# Reading a nanobody interface on nucleoside 2-deoxyribosyltransferase

The target, nucleoside 2-deoxyribosyltransferase from Burkholderiaceae: MKLYLAGPMTGLSKLNLRAFHEEAARLRAMGYEIANPVEFNVDRNAGWQACMRVDIPELVKCDGVRMLGDWESSPDATLERHIAMKLGMKVEYARQMMV

The starting binder, a 126-residue nanobody: QVQLVESGGGPVEAGGSLRLSCAASGRISSNLILAWFRQAPGKEREFLSVLTMLIDETSIADSVKGRFTMSRDPAKITVYLQMNGLKPEDTAVYYCAAGDISRGRSFRAPESYADWGQGTQVTVSS

In silico complex, binder last:
């Protein structure tokens, strides 16, 4: 099962990048294949539209999307979730462990 | 360039409700995002909610989730902020703001929004 990671990436804060790498490592250790956009969008000078043009093809190749924390603040994640839902992809949320 | 006019503010008792309106006009594009912010005296502007017009989706800040709801009039470019269970801590000037989703900046950052209304005062008495 291949999952795309979606969450706040704009601004490239160290906390944002760390969240993507940590979730990718965690899910890969569980046996998932992960499309992690911080790994394939390495050109920080490309601009938002150019990065989305790289991301969307990789997103639509996946079986689902995993929404990271605070995805609601992110234009990237908001549009990626919308695309995933309209294509019938699985949408999962990084949720707390209270269940 | 988007013109924004807020209305519906005023005094209200704690526990009460208000509905704010923001009418948008001017150069409206499909990429429009409309947001509510508030600013209490001596504090920075606080993000409350955003509507992404392209996909007709809203997001509400956790601090007011369950009490505040954002909606829009489908017939015109007007957005609303329904505020319930108001507390003295909600006393602030409430601003409507307009931005462009294609700029790719966080919905929470005031810098993501190029156009701002004049603001409407909400005063919650205990």
């Amino acid at each position: 099962m291949k999952l795309y990671l979606a969450g706040p990436m704009t601004g490239l804060s160290k906390l944002n990048l760390r969240a993507f790498h940590e979730e990718a490592a965690r899910l890969r250790a569980m046996g998932y294949e992960i499309a992690n956009p911080v790994e394939f969008n390495v050109d920080r000078n490309a601009g938002w539209q150019a990065c989305m043009r790289v991301d969307i093809p990789e997103l639509v190749k996946c079986d689902g999307v995993r929404m990271l924390g605070d995805w609601e603040s992110s234009p990237d994640a908001t549009l990626e979730r919308h695309i995933a839902m309209k294509l019938g992809m699985k949408v999962e949320y990084a949720r707390q462990m209270m269940v | 360039q988007v013109q924004l006019v807020e209305s519906g503010g005023g005094p209200v008792e704690a526990g009460g409700s208000l509905r704010l309106s923001c009418a948008a006009s001017g150069r409206i594009s499909s990429n429009l995002i409309l947001a509510w912010f508030r600013q209490a005296p001596g504090k920075e502007r606080e993000f409350l909610s955003v509507l992404t017009m392209l996909i007709d989706e809203t997001s509400i800040a956790d601090s007011v989730k369950g009490r505040f709801t954002m909606s829009r009039d489908p017939a015109k470019i007007t957005v609303y902020l329904q505020m319930n269970g108001l507390k003295p801590e909600d006393t602030a000037v409430y601003y409507c703001a307009a931005g462009d989703i294609s700029r790719g900046r966080s919905f929470r950052a005031p810098e993501s929004y190029a156009d701002w209304g004049q603001g409407t005062q909400v005063t919650v008495s205990s």

The site centred on the target's S73, P75 and their neighbours. From the binder's CDR3, F107 lay across S73, S74, P75 and T78, I101 met P75 and L79, R108 formed a salt bridge with D70, and G104 hydrogen-bonded to T10. From CDR2, I55 rested against L79 and H82, and E57 paired with R81.

All structures and substitution effects were computed, not measured. Numbering runs sequentially along each chain rather than by an antibody scheme, and every substitution was in the binder.

## CDR3 and its CDR2 flank

Once R105K/F107V was introduced in the first trial, the predicted interaction weakened sharply. R105 had only grazed the target's T10 and P75, whereas F107 had covered a broad patch and shared a backbone hydrogen bond with S73. The variant could not be placed reliably. Valine cannot span what a phenyl ring does, making F107V the likelier cause, though it was not tested alone.

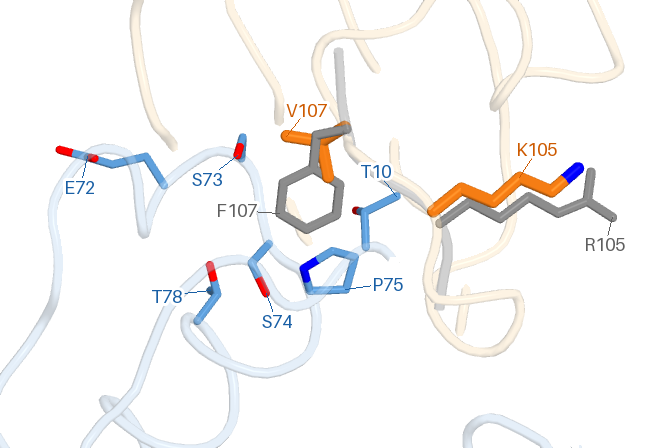
R105K/F107V near the target's T10, S73, P75 and T78, with old side chains gray, new ones orange and target residues blue. Here and below, any dashes link polar atoms that lie close in one sampled model; some don't hold up in repeat predictions, and the text doesn't count them.

The S59D/S102T variant's predicted binding fell far below that of the running best, still the starting design. S59 in CDR2 had brushed the target's E72, and S102 in CDR3 had brushed W48 and Q49. No dependable pose emerged. Aspartate may have been repelled by E72, or threonine's branch may have cramped the loop.

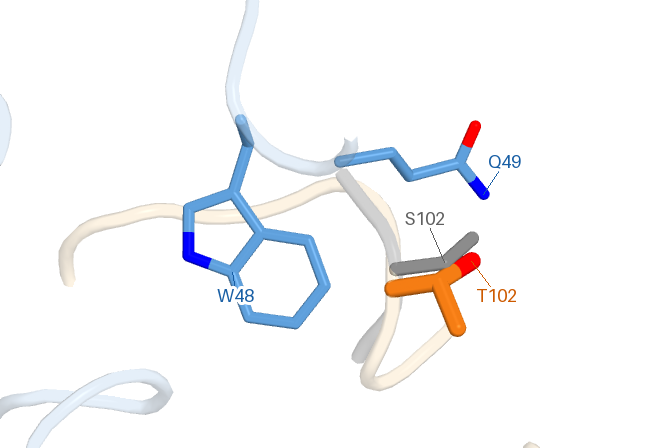
S102T beside the target's W48 and Q49, with the variant overlaid on the earlier pose.

Next came I55L/R103V/S106H, which badly hurt predicted binding. I55 had met the target's L79 and H82, R103 had skimmed W48, and S106 had sat at the edge of T10, S73 and P75. The variant's position was uncertain. Leucine is close to isoleucine, so the lost charge at 103 or added bulk at 106 seemed more suspect.

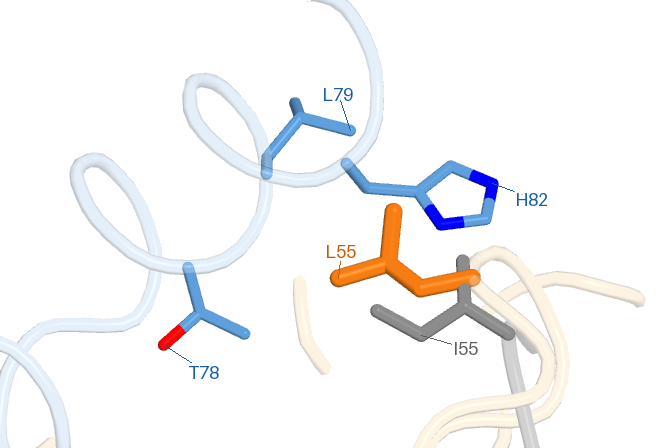
I55L near the target's T78, L79 and H82.

The T52I/R105L variant was predicted to bind more strongly than the running best, and took its place. Both positions kept their faint contacts, 52 with the target's T78 and 105 with T10 and P75, while the binder's L54 gained packing against L79. Nonpolar side chains may have suited the surface around proline and threonine methyl groups, but the credit belonged to the pair.

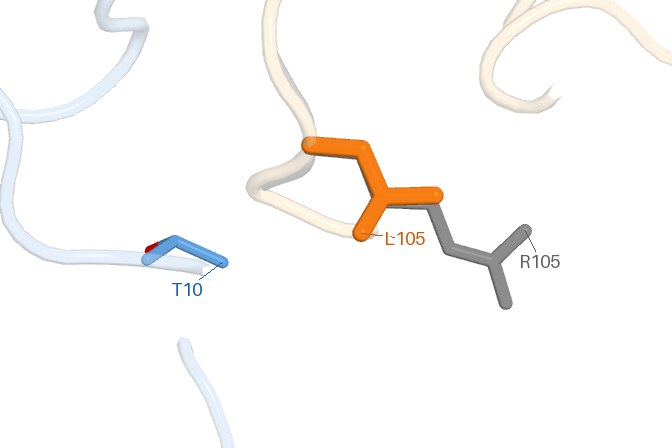
R105L beside the target's T10.

## CDR3 among T10, W48 and P75

The binder bearing I101R/L105F/R108F was expected to engage the target far less tightly than the running best, now carrying T52I/R105L. It had no trustworthy pose. Arginine put a charge where I101 had met the target's nonpolar P75 and L79, and phenylalanine could not replace R108's salt bridge to D70. The larger ring at 105 may also have crowded T10 and P75.

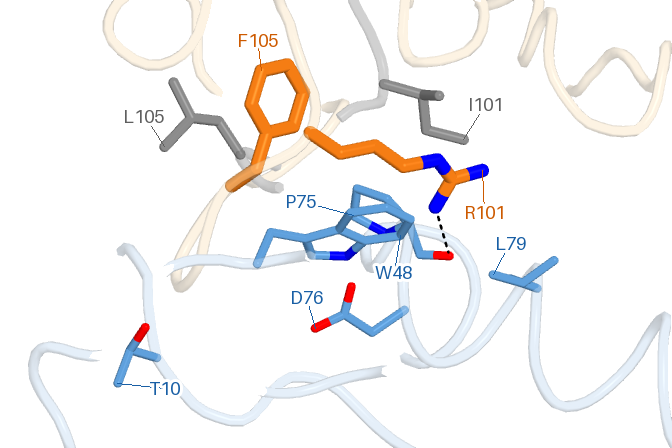
I101R/L105F among the target's T10, W48, P75, D76 and L79.

With S102H/S106D in place, the modelled interaction became much weaker. In the running best, S102 lay against the target's W48, and S106 lightly touched S73 and P75. The variant found no clear position. Histidine may have fitted poorly beside the tryptophan, and aspartate brought negative charge toward a region already holding the target's D70, E72 and D76.

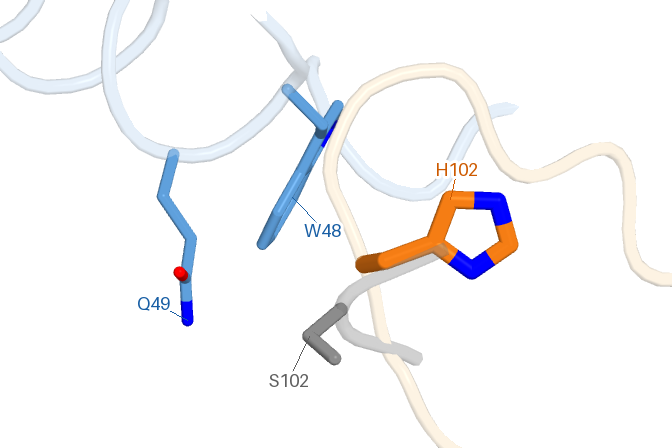
S102H near the target's W48 and Q49, with the variant overlaid on the earlier pose.

In predicted binding, I55H/G104R/R108E greatly underperformed the running best. Histidine replaced I55's nonpolar contact with the target's L79 and H82, and arginine added bulk where G104's backbone had bonded to T10. Glutamate at 108 would turn attraction to D70 into repulsion. Any of these could explain why the binder could not be positioned.

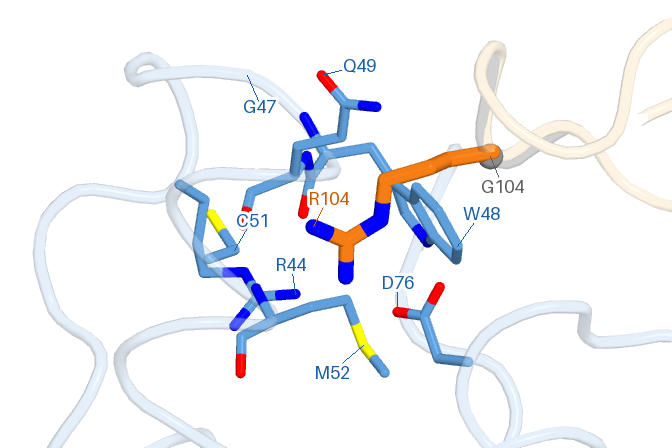
G104R near the target's R44, W48, C51 and D76, with the variant overlaid on the earlier pose.

The following trial, I101A/S102E, did great harm to predicted binding. Alanine lacks the reach with which I101 had met the target's P75 and L79, and glutamate placed a negative charge where S102 had touched W48. With no reliable pose to inspect, lost nonpolar contact and a poorly placed charge both remained plausible causes.

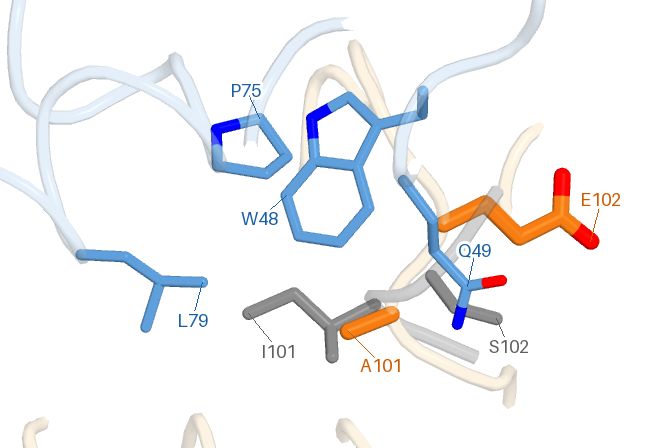
I101A/S102E near the target's W48, Q49, P75 and L79, with the variant overlaid on the earlier pose.

The S102L/G104P variant appeared, in the prediction, to bind far less strongly than the running best. Yet L102 still met the target's W48, P104 kept a backbone hydrogen bond to T10, and the binder's S106 gained one to the backbone of S73. These contacts did not explain the drop. Proline's restricted backbone may have strained a turn that glycine made easily.

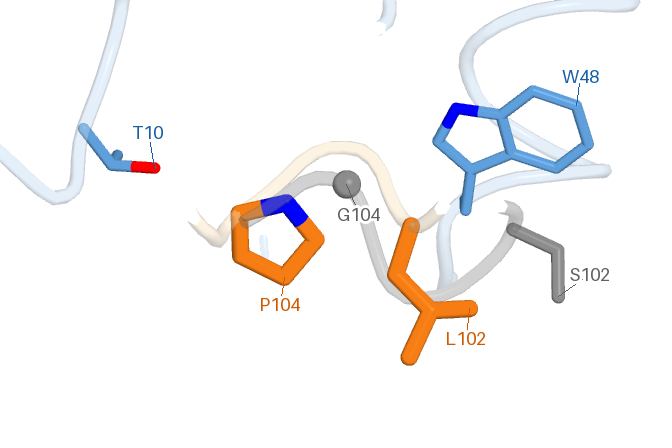
S102L/G104P beside the target's T10 and W48, with the old binder overlaid on the new pose.

The binder carrying I101V/G104Y was predicted to hold the target much less tightly than the running best. Valine shortened the side chain facing the target's P75 and L79 by one carbon, while tyrosine put a large ring where glycine had bonded to T10. The pose became uncertain. Crowding at 104 was a reasonable suspect, though the valine could have contributed.

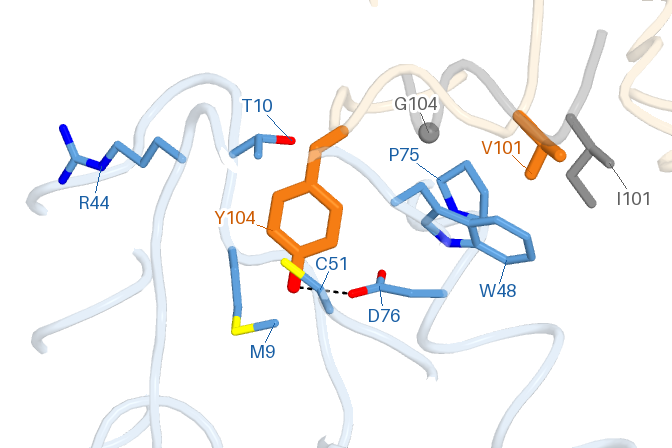
I101V/G104Y among the target's M9, T10, W48, P75 and D76.

Once S102L/F107H was introduced, the computed interaction weakened greatly, and no convincing pose remained. Leucine had already been modelled against the target's W48 in an earlier variant, which turned suspicion toward 107. Histidine is smaller and more polar than phenylalanine, and probably covered S73, S74, P75 and T78 less well.

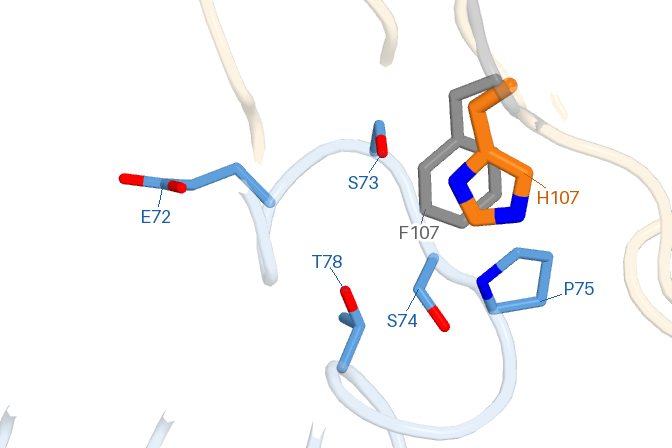
F107H near the target's E72, S73, S74, P75 and T78, with the variant overlaid on the earlier pose.

## CDR2 and the W48 face

The M53G/I55L/S102K variant outperformed the running best in predicted binding, and was carried forward. Position 53 had no consistent target contact before or after, L55 gave up I55's contacts with L79 and H82, and K102 only skimmed W48 and D76.

The pose, however, shifted. The binder's L54 and I101 left the target's L79 for W48, N31 in CDR1 gained a hydrogen bond to Q49, and F107 lost contact with S74. Tryptophan's broad ring is a good partner for aliphatic side chains, so the gain may have come from this reseating. Glycine's flexibility or lysine's charge near D76 could have helped, but neither was isolated.

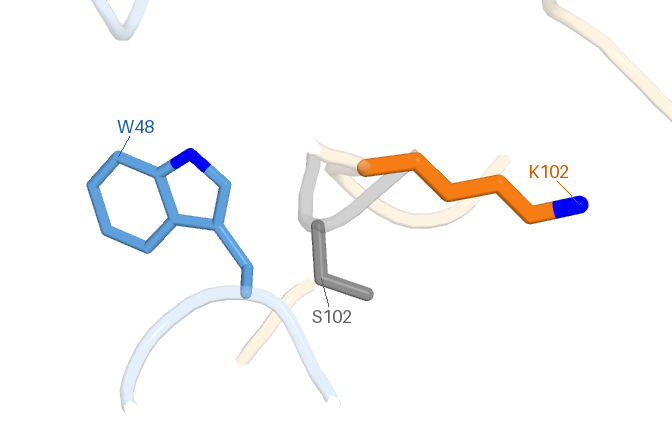
S102K beside the target's W48, with the old binder overlaid on the new pose.

Then came I52R/L54F/L105G, which severely hurt predicted binding relative to the new running best. Arginine brought charge to a position grazing the target's P75, phenylalanine changed the shape of L54's contact with W48, and glycine removed the side chain that now lay against P75. The variant had no credible placement, perhaps because both nonpolar patches were disturbed together.

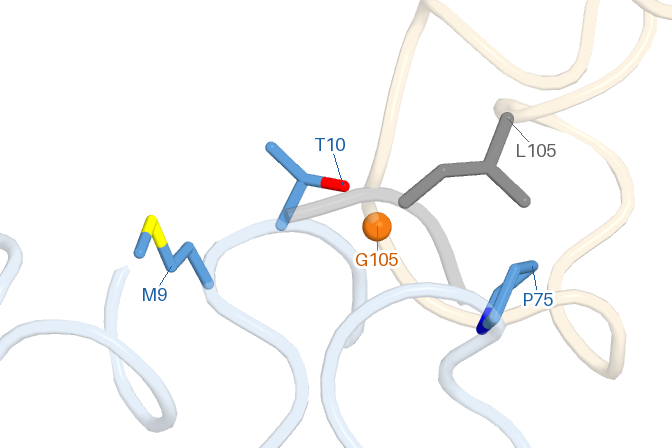
L105G near the target's M9, T10 and P75, with the variant overlaid on the earlier pose.

## Around P75 and S73

The N31L/I101L/F107Y variant was predicted to bind less strongly than the running best. L31 lost the hydrogen bond to the target's Q49, while L101 still met W48 and P75. Y107 kept the ring's contacts and added a hydrogen bond to the backbone of E72, and I52 moved against P75.

The binder's R103 also left the target's P37 and V42, including a hydrogen bond to the P37 backbone, for Y4 and M52. The losses at 31 and 103 may have outweighed the new contacts.

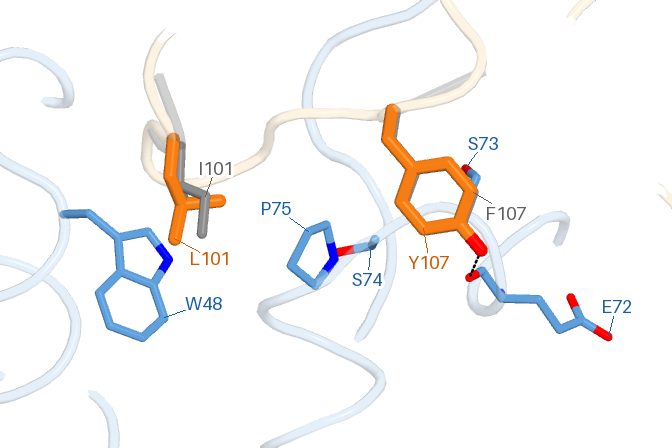
I101L/F107Y among the target's W48, E72, S73, S74 and P75.

The binder bearing I52L/I101A/L105P was expected to engage the target far less tightly than the running best, and its pose was unresolved. All three positions had bordered the target's P75, though I52 only lightly, and I101 had also met W48. Alanine and proline offer less nonpolar reach, and proline may additionally have distorted CDR3.

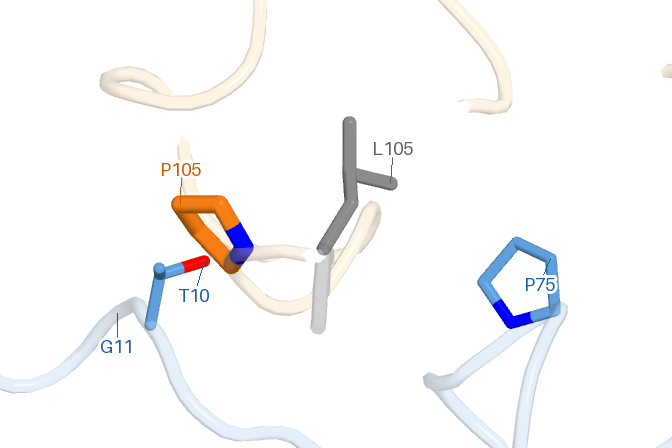
L105P near the target's T10, G11 and P75, with the variant overlaid on the earlier pose.

With L54Q/F107P, the predicted interaction weakened drastically and the binder could not be placed. Glutamine made the partner of the target's W48 polar. Proline removed the ring covering E72, S73 and P75 and, lacking an amide hydrogen, may have disrupted the backbone pairing with S73.

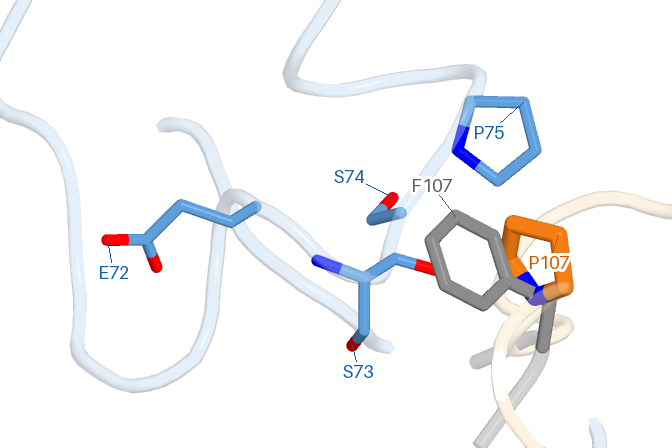
F107P near the target's E72, S73, S74 and P75.

## The interface as a whole

The best design carried T52I/M53G/I55L/S102K/R105L. It was predicted to bind far better than the starting design, with a confidently modelled interface.

Its sequence: QVQLVESGGGPVEAGGSLRLSCAASGRISSNLILAWFRQAPGKEREFLSVLIGLLDETSIADSVKGRFTMSRDPAKITVYLQMNGLKPEDTAVYYCAAGDIKRGLSFRAPESYADWGQGTQVTVSS

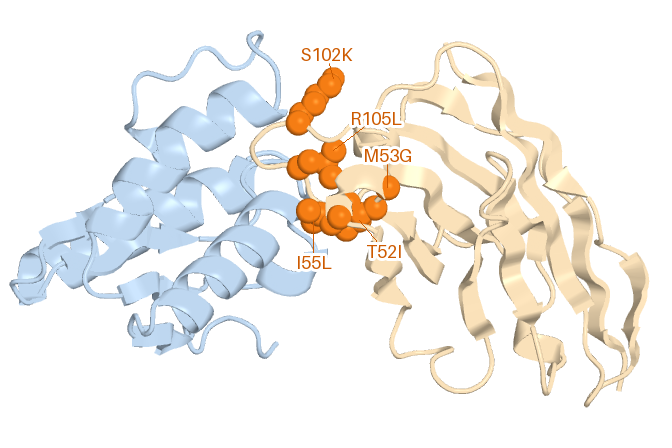
The final complex, with the target pale blue, the binder pale orange and side chains that differ from the start as orange spheres.

Because substitutions always came in groups, single-position preferences remain inferences. The predictions favored aliphatic side chains around the target's W48 and P75, with the binder's L54 against the tryptophan, L105 against the proline and I101 bridging both. They also favored phenylalanine at 107, covering E72, S73 and P75 while its backbone paired with S73.

Polar contacts completed the modelled interface. The binder's R103 lay among the target's M9, P37, V42 and C51, forming a salt bridge with D55 despite the like charge of R44 nearby. R108 paired with D70, N31 bonded to Q49, and S106 bonded to S73. G104 made backbone hydrogen bonds with M9, T10 and D76, and every variant replacing it fared far worse.

Overall, the predictions favored keeping both arginines, glycine at 104, a small polar residue at 106 and nonpolar cover over W48 and P75. They argued against shrinking or charging 101, making 54 polar, placing proline at 104, 105 or 107, or adding acidic side chains near the target's D70, E72 and D76.